A phenylalanine on one helix of the bacterial ribonuclease VapC marks the site for this 80-residue minibinder. Around it lies a patch of leucines and valines, bordered by an arginine and several acidic side chains. All the structures and changes in binding described here come from computation, not experiment.

The target sequence is: MKAIDTNILVRFLVNDDPPQAEQVRQLFSGAERQRATYFVPLLVVLESIWVLESAYQVGRNELIEVFSDLLLLPVLEFEQREAVQAMLQTAGNDPLDLPDLLIAKSALRNGCDCIVTFDKKAARSDAFELLTP

The starting binder is: VDIFEILESFDLDNLEDVSAALMALFSEGPFGGEASFYVLQFFFQYRRYRRSGNPKYKRAMYILYAKLKAYYRRRRRRRQ

Modelled complex:
């Protein structure tokens, strides 16, 4: 099983280089015909969110929709898929930034009780504990 | 269900209705393989078009929709 890099995922989504976007479609189609998958590392999910926000000005609600759509693709096998799903489901009712939600969902699934932070805004969530002097 | 006939029935002058209809079909799972990639890419271009109004995104939507229809047209002929 092979993994994909952030660049592969972003080119596929943005289609700002149509020849490269077509190459990725062909890559995924080939894997699907062979009933194979491409692994999406959790770090690639985080980096993709950052790249789409900073380089392409993709807003929070659009990111939720994009990744919800990506989770429907059988050809993509997401690292900690349930944490990614939980991030997306929680984002409707929790205004915390998507990276922070993913961090929280990943930590909790790994048996952590909470996430220690200096961020007072994040600590309003039960998942985070504010570190004070 | 004949997906090609459904796609032929959509009025591309109403991109909001087309996008909503494609999302409904995408969520129900009738799209598979290469078709699902075209649909997902179409949604991304629609979201950008809705935000900016830039006609480059609309052109990309038309191209992706044409590819989606061609995919199902080829599959109809292979079944017959």
């Amino acid at each position: 099983m092979k993994a994909i890099d952030t660049n592969i995922l972003v080119r596929f989504l943005v289609n700002d280089d149509p020849p490269q976007a077509e190459q990725v479609r062909q890559l995924f189609s080939g894997a699907e015909r062979q009933r194979a998958t491409y692994f999406v590392p959790l770090l690639v999910v985080l980096e993709s969110i950052w790249v789409l926000e900073s380089a392409y000005q993709v807003g929070r609600n659009e990111l939720i929709e994009v990744f919800s759509d990506l989770l429907l693709l059988p050809v993509l096998e997401f690292e900690q898929r349930e944490a990614v799903q939980a991030m997306l489901q929680t984002a409707g009712n929790d205004p915390l930034d998507l990276p922070d939600l993913l961090i929280a969902k990943s930590a909790l699934r790994n048996g952590c009780d909470c996430i220690v932070t200096f961020d007072k805004k994040a600590a309003r969530s039960d998942a985070f504990e504010l570190l004070t002097p | 269900v004949d997906i090609f006939e459904i796609l032929e029935s959509f009025d591309l002058d109403n991109l909001e209705d087309v996008s909503a209809a494609l999302m409904a079909l995408f969520s129900e799972g009738p799209f598979g393989g290469e078709a699902s990639f075209y649909v997902l890419q179409f949604f991304f271009q629609y979201r950008r078009y809705r935000r900016s109004g830039n006609p480059k995104y609309k052109r990309a939507m038309y191209i992706l929709y044409a590819k989606l229809k061609a995919y199902y047209r080829r599959r109809r002929r292979r079944r017959q």

The binder docks mainly through its third helix, with F37, L40 and Q41 gathered around the target's F12. Each variant is made from the current lead, initially the starting design, and compared with it.

The binder mutation Y38Q ranks worse. The tyrosine lies against the target's R25, and with glutamine the complex cannot be modelled reliably. An aromatic face is a good partner for arginine, and a flexible amide is probably a poor substitute.

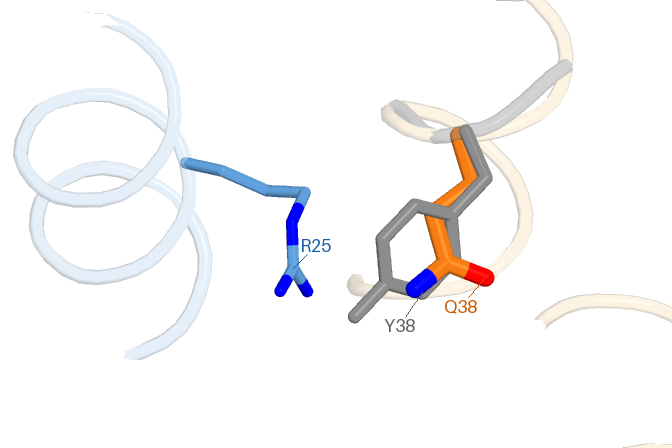
Y38Q beside the target's R25, with the old side chain in gray, the new one in orange and target residues in blue. Only one of the repeated predictions is pictured each time, with dashes for its possible hydrogen bonds; the text follows the consensus of the predictions, so the two can differ.

With F44V, the modelled interaction gets weaker. The binder's F44 rests on the target's L13, V14 and V66, whereas the valine variant has no dependable placement. Valine is also hydrophobic, but it is likely too short to span this patch.

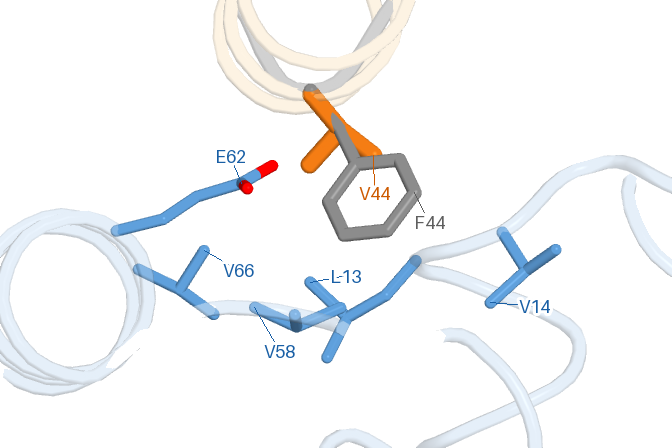
F44V, laid onto the earlier design's pose, with target L13, V14, V58, E62 and V66.

Predicted affinity falls with F37W. The phenylalanine nestles among the target's F12, R25, F28, S29, L73 and V75, and replacing it leaves the binding mode uncertain. A ring so well surrounded may have no room to grow into the wider indole.

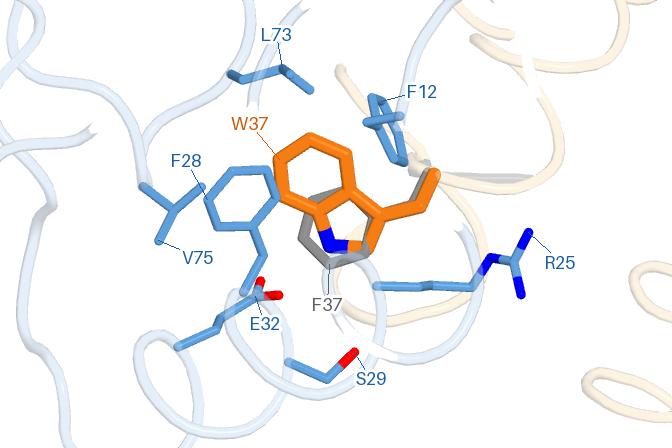
F37W among target F12, R25, F28, S29, E32, L73 and V75.

Together, Q41F and Q45L rank worse. The binder's Q41 hydrogen-bonds to the target's R25 and the backbone of F12, while Q45 bonds to the backbone of V14. Neither replacement side chain can make such bonds, which may be why no convincing complex emerges, though either mutation could be responsible.

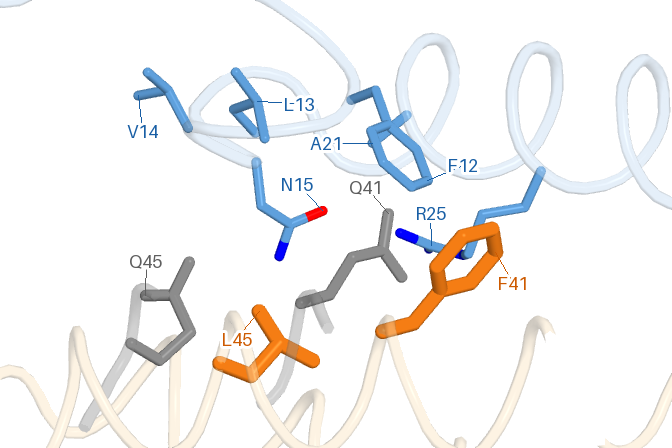
Q41F and Q45L with target F12, L13, V14, N15, A21 and R25.

L40R weakens the modelled interaction. The leucine contacts the target's F12, D69, L70 and L73, and the arginine variant finds no clear position on the target. Although D69 is a possible partner, a long, charged side chain seems ill suited to these mostly oily surroundings.

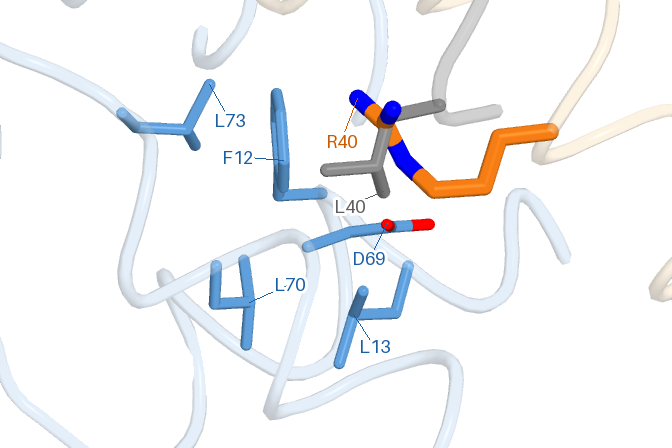
L40R with target F12, L13, D69, L70 and L73.

F37Y leaves predicted affinity about the same. Tyrosine keeps the phenylalanine's contacts and adds a hydrogen bond to the target's E32, and the binder's E34 no longer sits close to the like-charged target E22. These apparent gains do not register, perhaps because the hydroxyl gives up bonds to water in exchange. The starting design remains the lead.

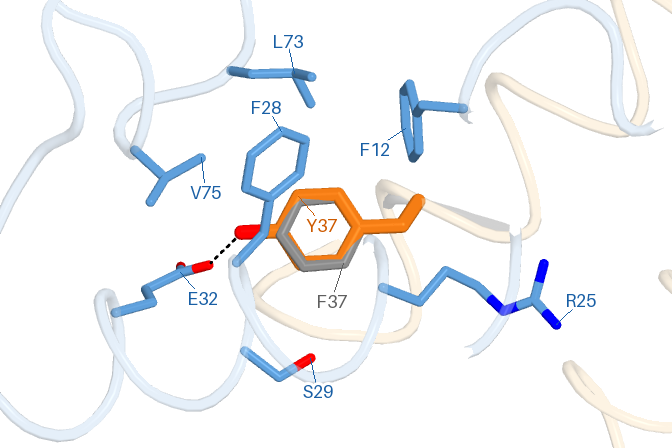
F37Y among target F12, R25, F28, S29, E32, L73 and V75.

L40V ranks better and becomes the current lead. Valine retains the contacts with the target's F12, D69 and L73 but no longer reaches L70. Losing a contact does not itself explain a gain; possibly a compact hydrophobic residue lets the helix settle more comfortably.

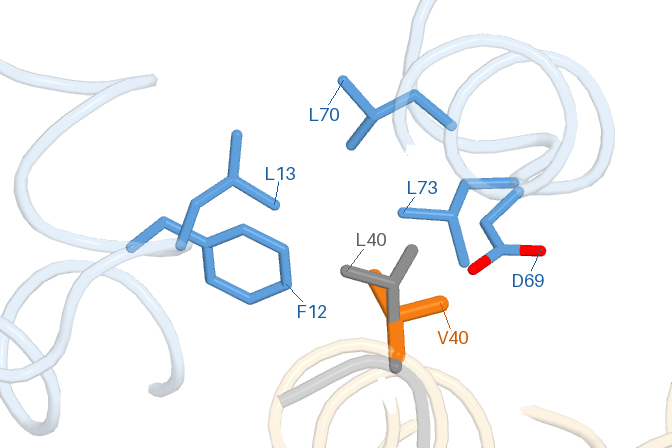
L40V with target F12, L13, D69, L70 and L73.

Predicted affinity falls sharply with F43Y. Both rings only graze the target's D69, so the contacts offer no explanation for so large an effect.

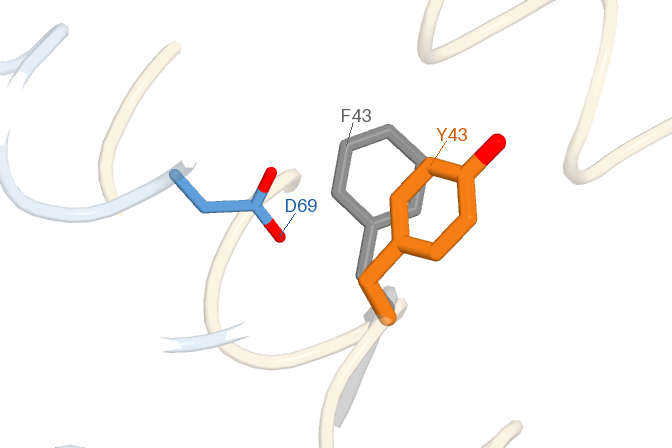
F43Y near the target's D69.

Q45P also ranks far worse. The glutamine's bond to the target's V14 backbone is no longer possible, and the docking becomes unreliable. Proline also lacks the backbone NH that a helix needs, so it probably distorts the main binding helix.

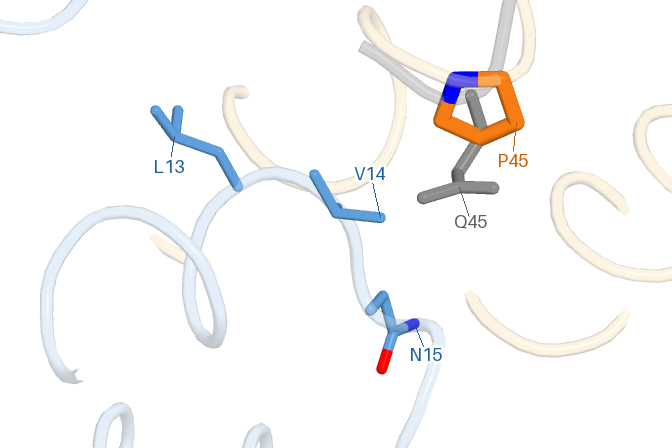
Q45P with target L13, V14 and N15.

With F26Y and S27R, the modelled interaction gets stronger, and both are carried forward. On the binder's second helix, F26 lies against the target's D69, L72 and L73. Tyrosine keeps D69 and L72 and adds a hydrogen bond to the D69 backbone, while R27 brushes L72, where serine had no lasting contact. The new bond is a plausible contributor, but the mutations are not tested separately.

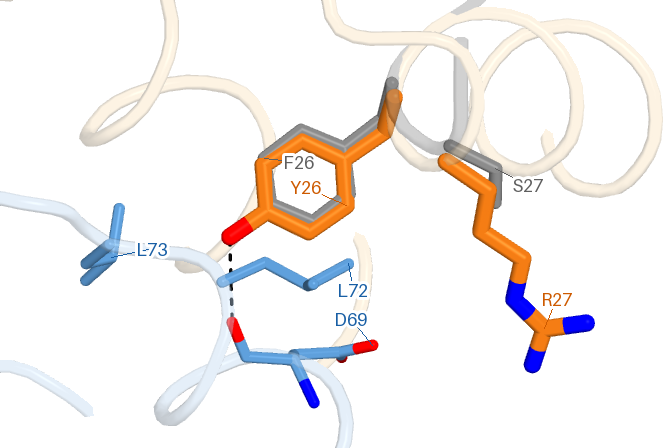
F26Y and S27R with target D69, L72 and L73.

The combination of F44L and R47D ranks far worse. In the current lead, F44 covers the target's L13, V14, L52, V58 and V66, and R47 forms salt bridges with its E65 and D69. The variant cannot be placed with any assurance. Leucine offers less surface and aspartate brings negative charge to an acidic patch, so both may contribute.

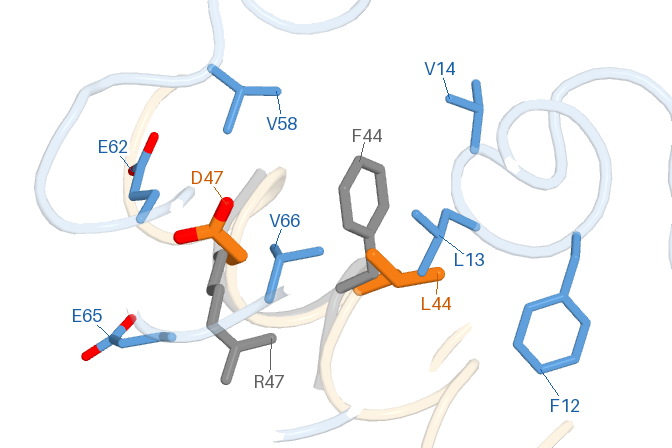
F44L and R47D, laid onto the earlier design's pose, with target F12, L13, V14, V58, E62, E65 and V66.

Predicted affinity rises with F43L and R47Y, and the pair joins the current lead. Residue 43 still only skims the target's D69. Y47 gives up the arginine's salt bridges but stays against the target's E62 and E65, reaches V66 and hydrogen-bonds to D69. Nearby, the binder's R50 gains a salt bridge to target E62, and its R51 settles against G59 and E62. Position 47 evidently need not be positive, perhaps because neighbouring arginines can serve the acidic patch.

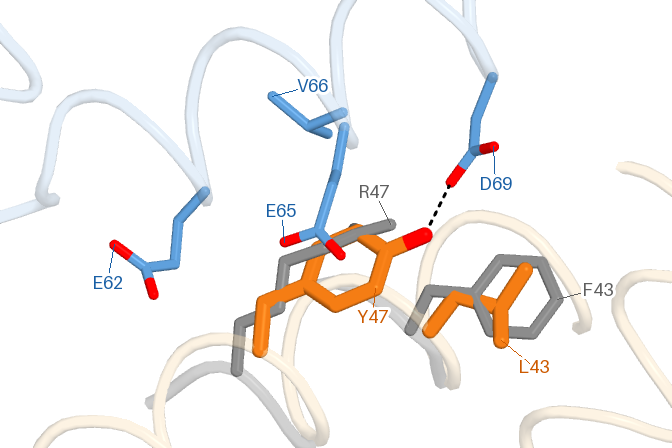
R47Y and F43L with target E62, E65, V66 and D69.

E34Q with R51K ranks worse. Q34 removes a like-charge pairing with the target's E22 and lightly touches its S29 and E32. K51 stays against target G59 and E62 but loses the arginine's salt bridge to E62 and hydrogen bond to the Q57 backbone. Those losses may outweigh any relief at position 34.

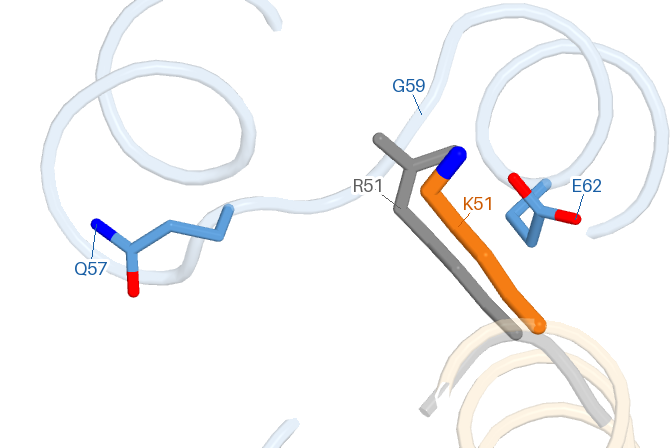
R51K with target Q57, G59 and E62.

S36R makes no appreciable difference to the ranking and is not kept. Serine scarcely meets the target's L73, whereas arginine lies along L73 and P74 and forms a salt bridge with E32. The binder's E34 also gains a hydrogen bond to target Q26. The cost of immobilizing a flexible side chain may cancel these additions.

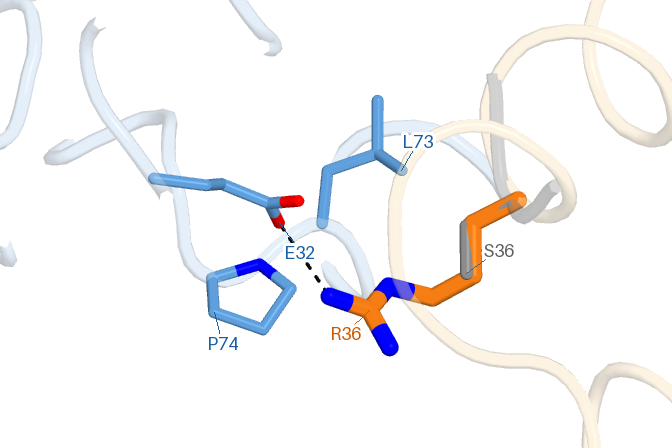
S36R with target E32, L73 and P74.

With F37Y and L43F, the modelled interaction gets much weaker. Y37 again keeps the ring's contacts and bonds to the target's E32, and residue 43 remains at the fringe of D69, but the binder's R51 loses its bond to the target's Q57 backbone. Because F37Y was neutral in an earlier background, suspicion falls on L43F, although its own contacts do not show why.

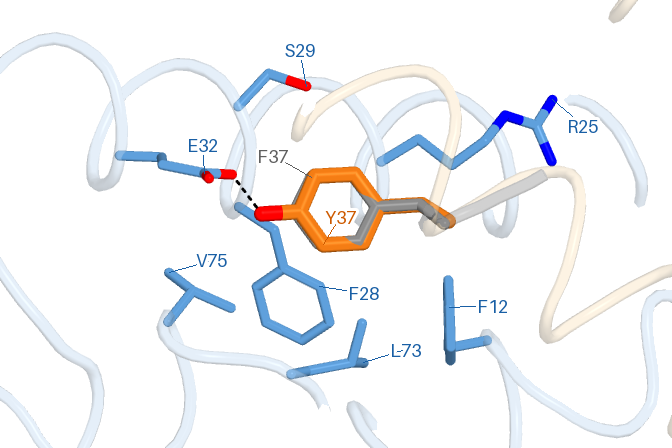
F37Y among target F12, R25, F28, S29, E32, L73 and V75.

Predicted affinity drops steeply with L43M and F44W. Methionine, like leucine, hardly touches the target's D69. W44 keeps the phenylalanine's contacts, adds target L52 and hydrogen-bonds to the L13 backbone, and the binder's M23 reaches target D69. However, the binder's Q45 loses the bond it makes to that same L13 backbone in the lead, and R51 leaves target G59. The larger ring may displace its neighbours, though a cost from methionine cannot be excluded.

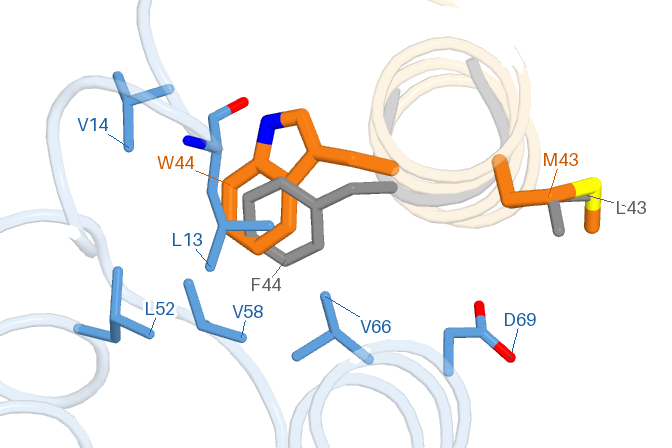
F44W and L43M with target L13, V14, L52, V58, V66 and D69.

L43I combined with Q45E ranks far worse. L43 makes only glancing contact with the target's D69 and Q45 bonds to its L13 backbone; the variant yields no trustworthy complex. Charged glutamate cannot donate a hydrogen bond to a backbone carbonyl, and isoleucine branches close to the helix backbone, so either could be at fault.

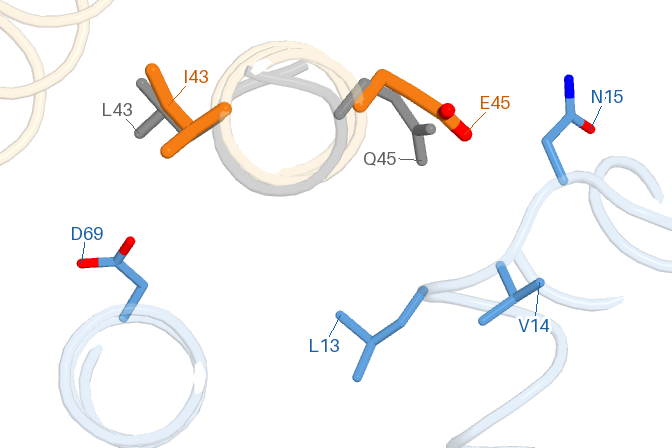
Q45E and L43I with target L13, V14, N15 and D69.

L64Y greatly weakens the modelled interaction. This leucine, on the binder's fourth helix, has just a slight brush with the target's N15 and R25, yet tyrosine leaves the docking unresolved. Such light contacts explain little, and the larger ring may instead disturb the binder's own packing.

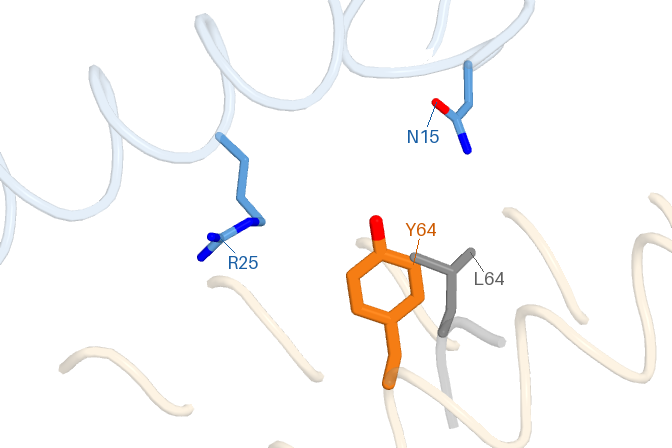
L64Y near target N15 and R25.

The best design overall carries F26Y, S27R, L40V, F43L and R47Y. It ranks far better than the start, and its interface is predicted with confidence.

Its sequence is: VDIFEILESFDLDNLEDVSAALMALYREGPFGGEASFYVVQFLFQYYRYRRSGNPKYKRAMYILYAKLKAYYRRRRRRRQ

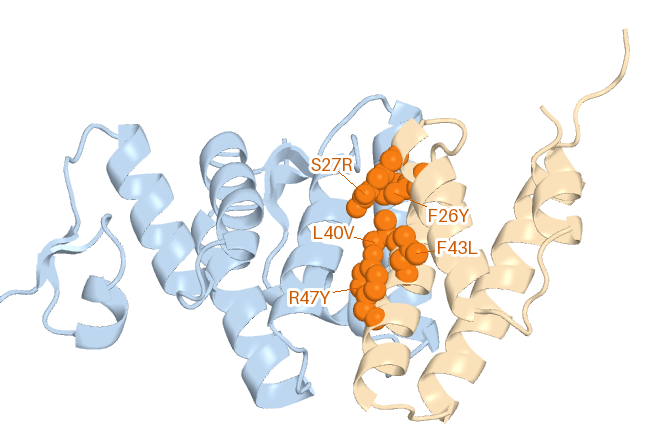
The whole final complex, with the target in pale blue, the binder in pale orange and the side chains that differ from the start as orange spheres.

For this target, the predictions favor a helix that lays closely sized hydrophobic groups across the patch around F12. On the binder, that means phenylalanine or, in the one direct comparison, tyrosine at 37, compact valine at 40, and phenylalanine at 44 over the target's L13, V14, V58 and V66. Tyrosine at 38 suits the target's R25, and glutamines at 41 and 45 supply hydrogen bonds to its backbone.

Along the target's acidic edge, the favored arrangement has binder tyrosines at 26 and 47 bonding to D69, arginines at 50 and 51 pairing with E62, and R48 and R51 holding the backbone of Y56 and Q57. Leucines at binder positions 43 and 64 appear worth keeping despite their slight contact with the target. The predictions discourage tryptophan at 37, arginine at 40, a smaller residue at 44 and proline in the binding helix. Tryptophan at 44 and acids at 45 or 47 are also suspect, though seen only alongside other mutations. Extra polar contacts to the target's E32 bring no predicted gain.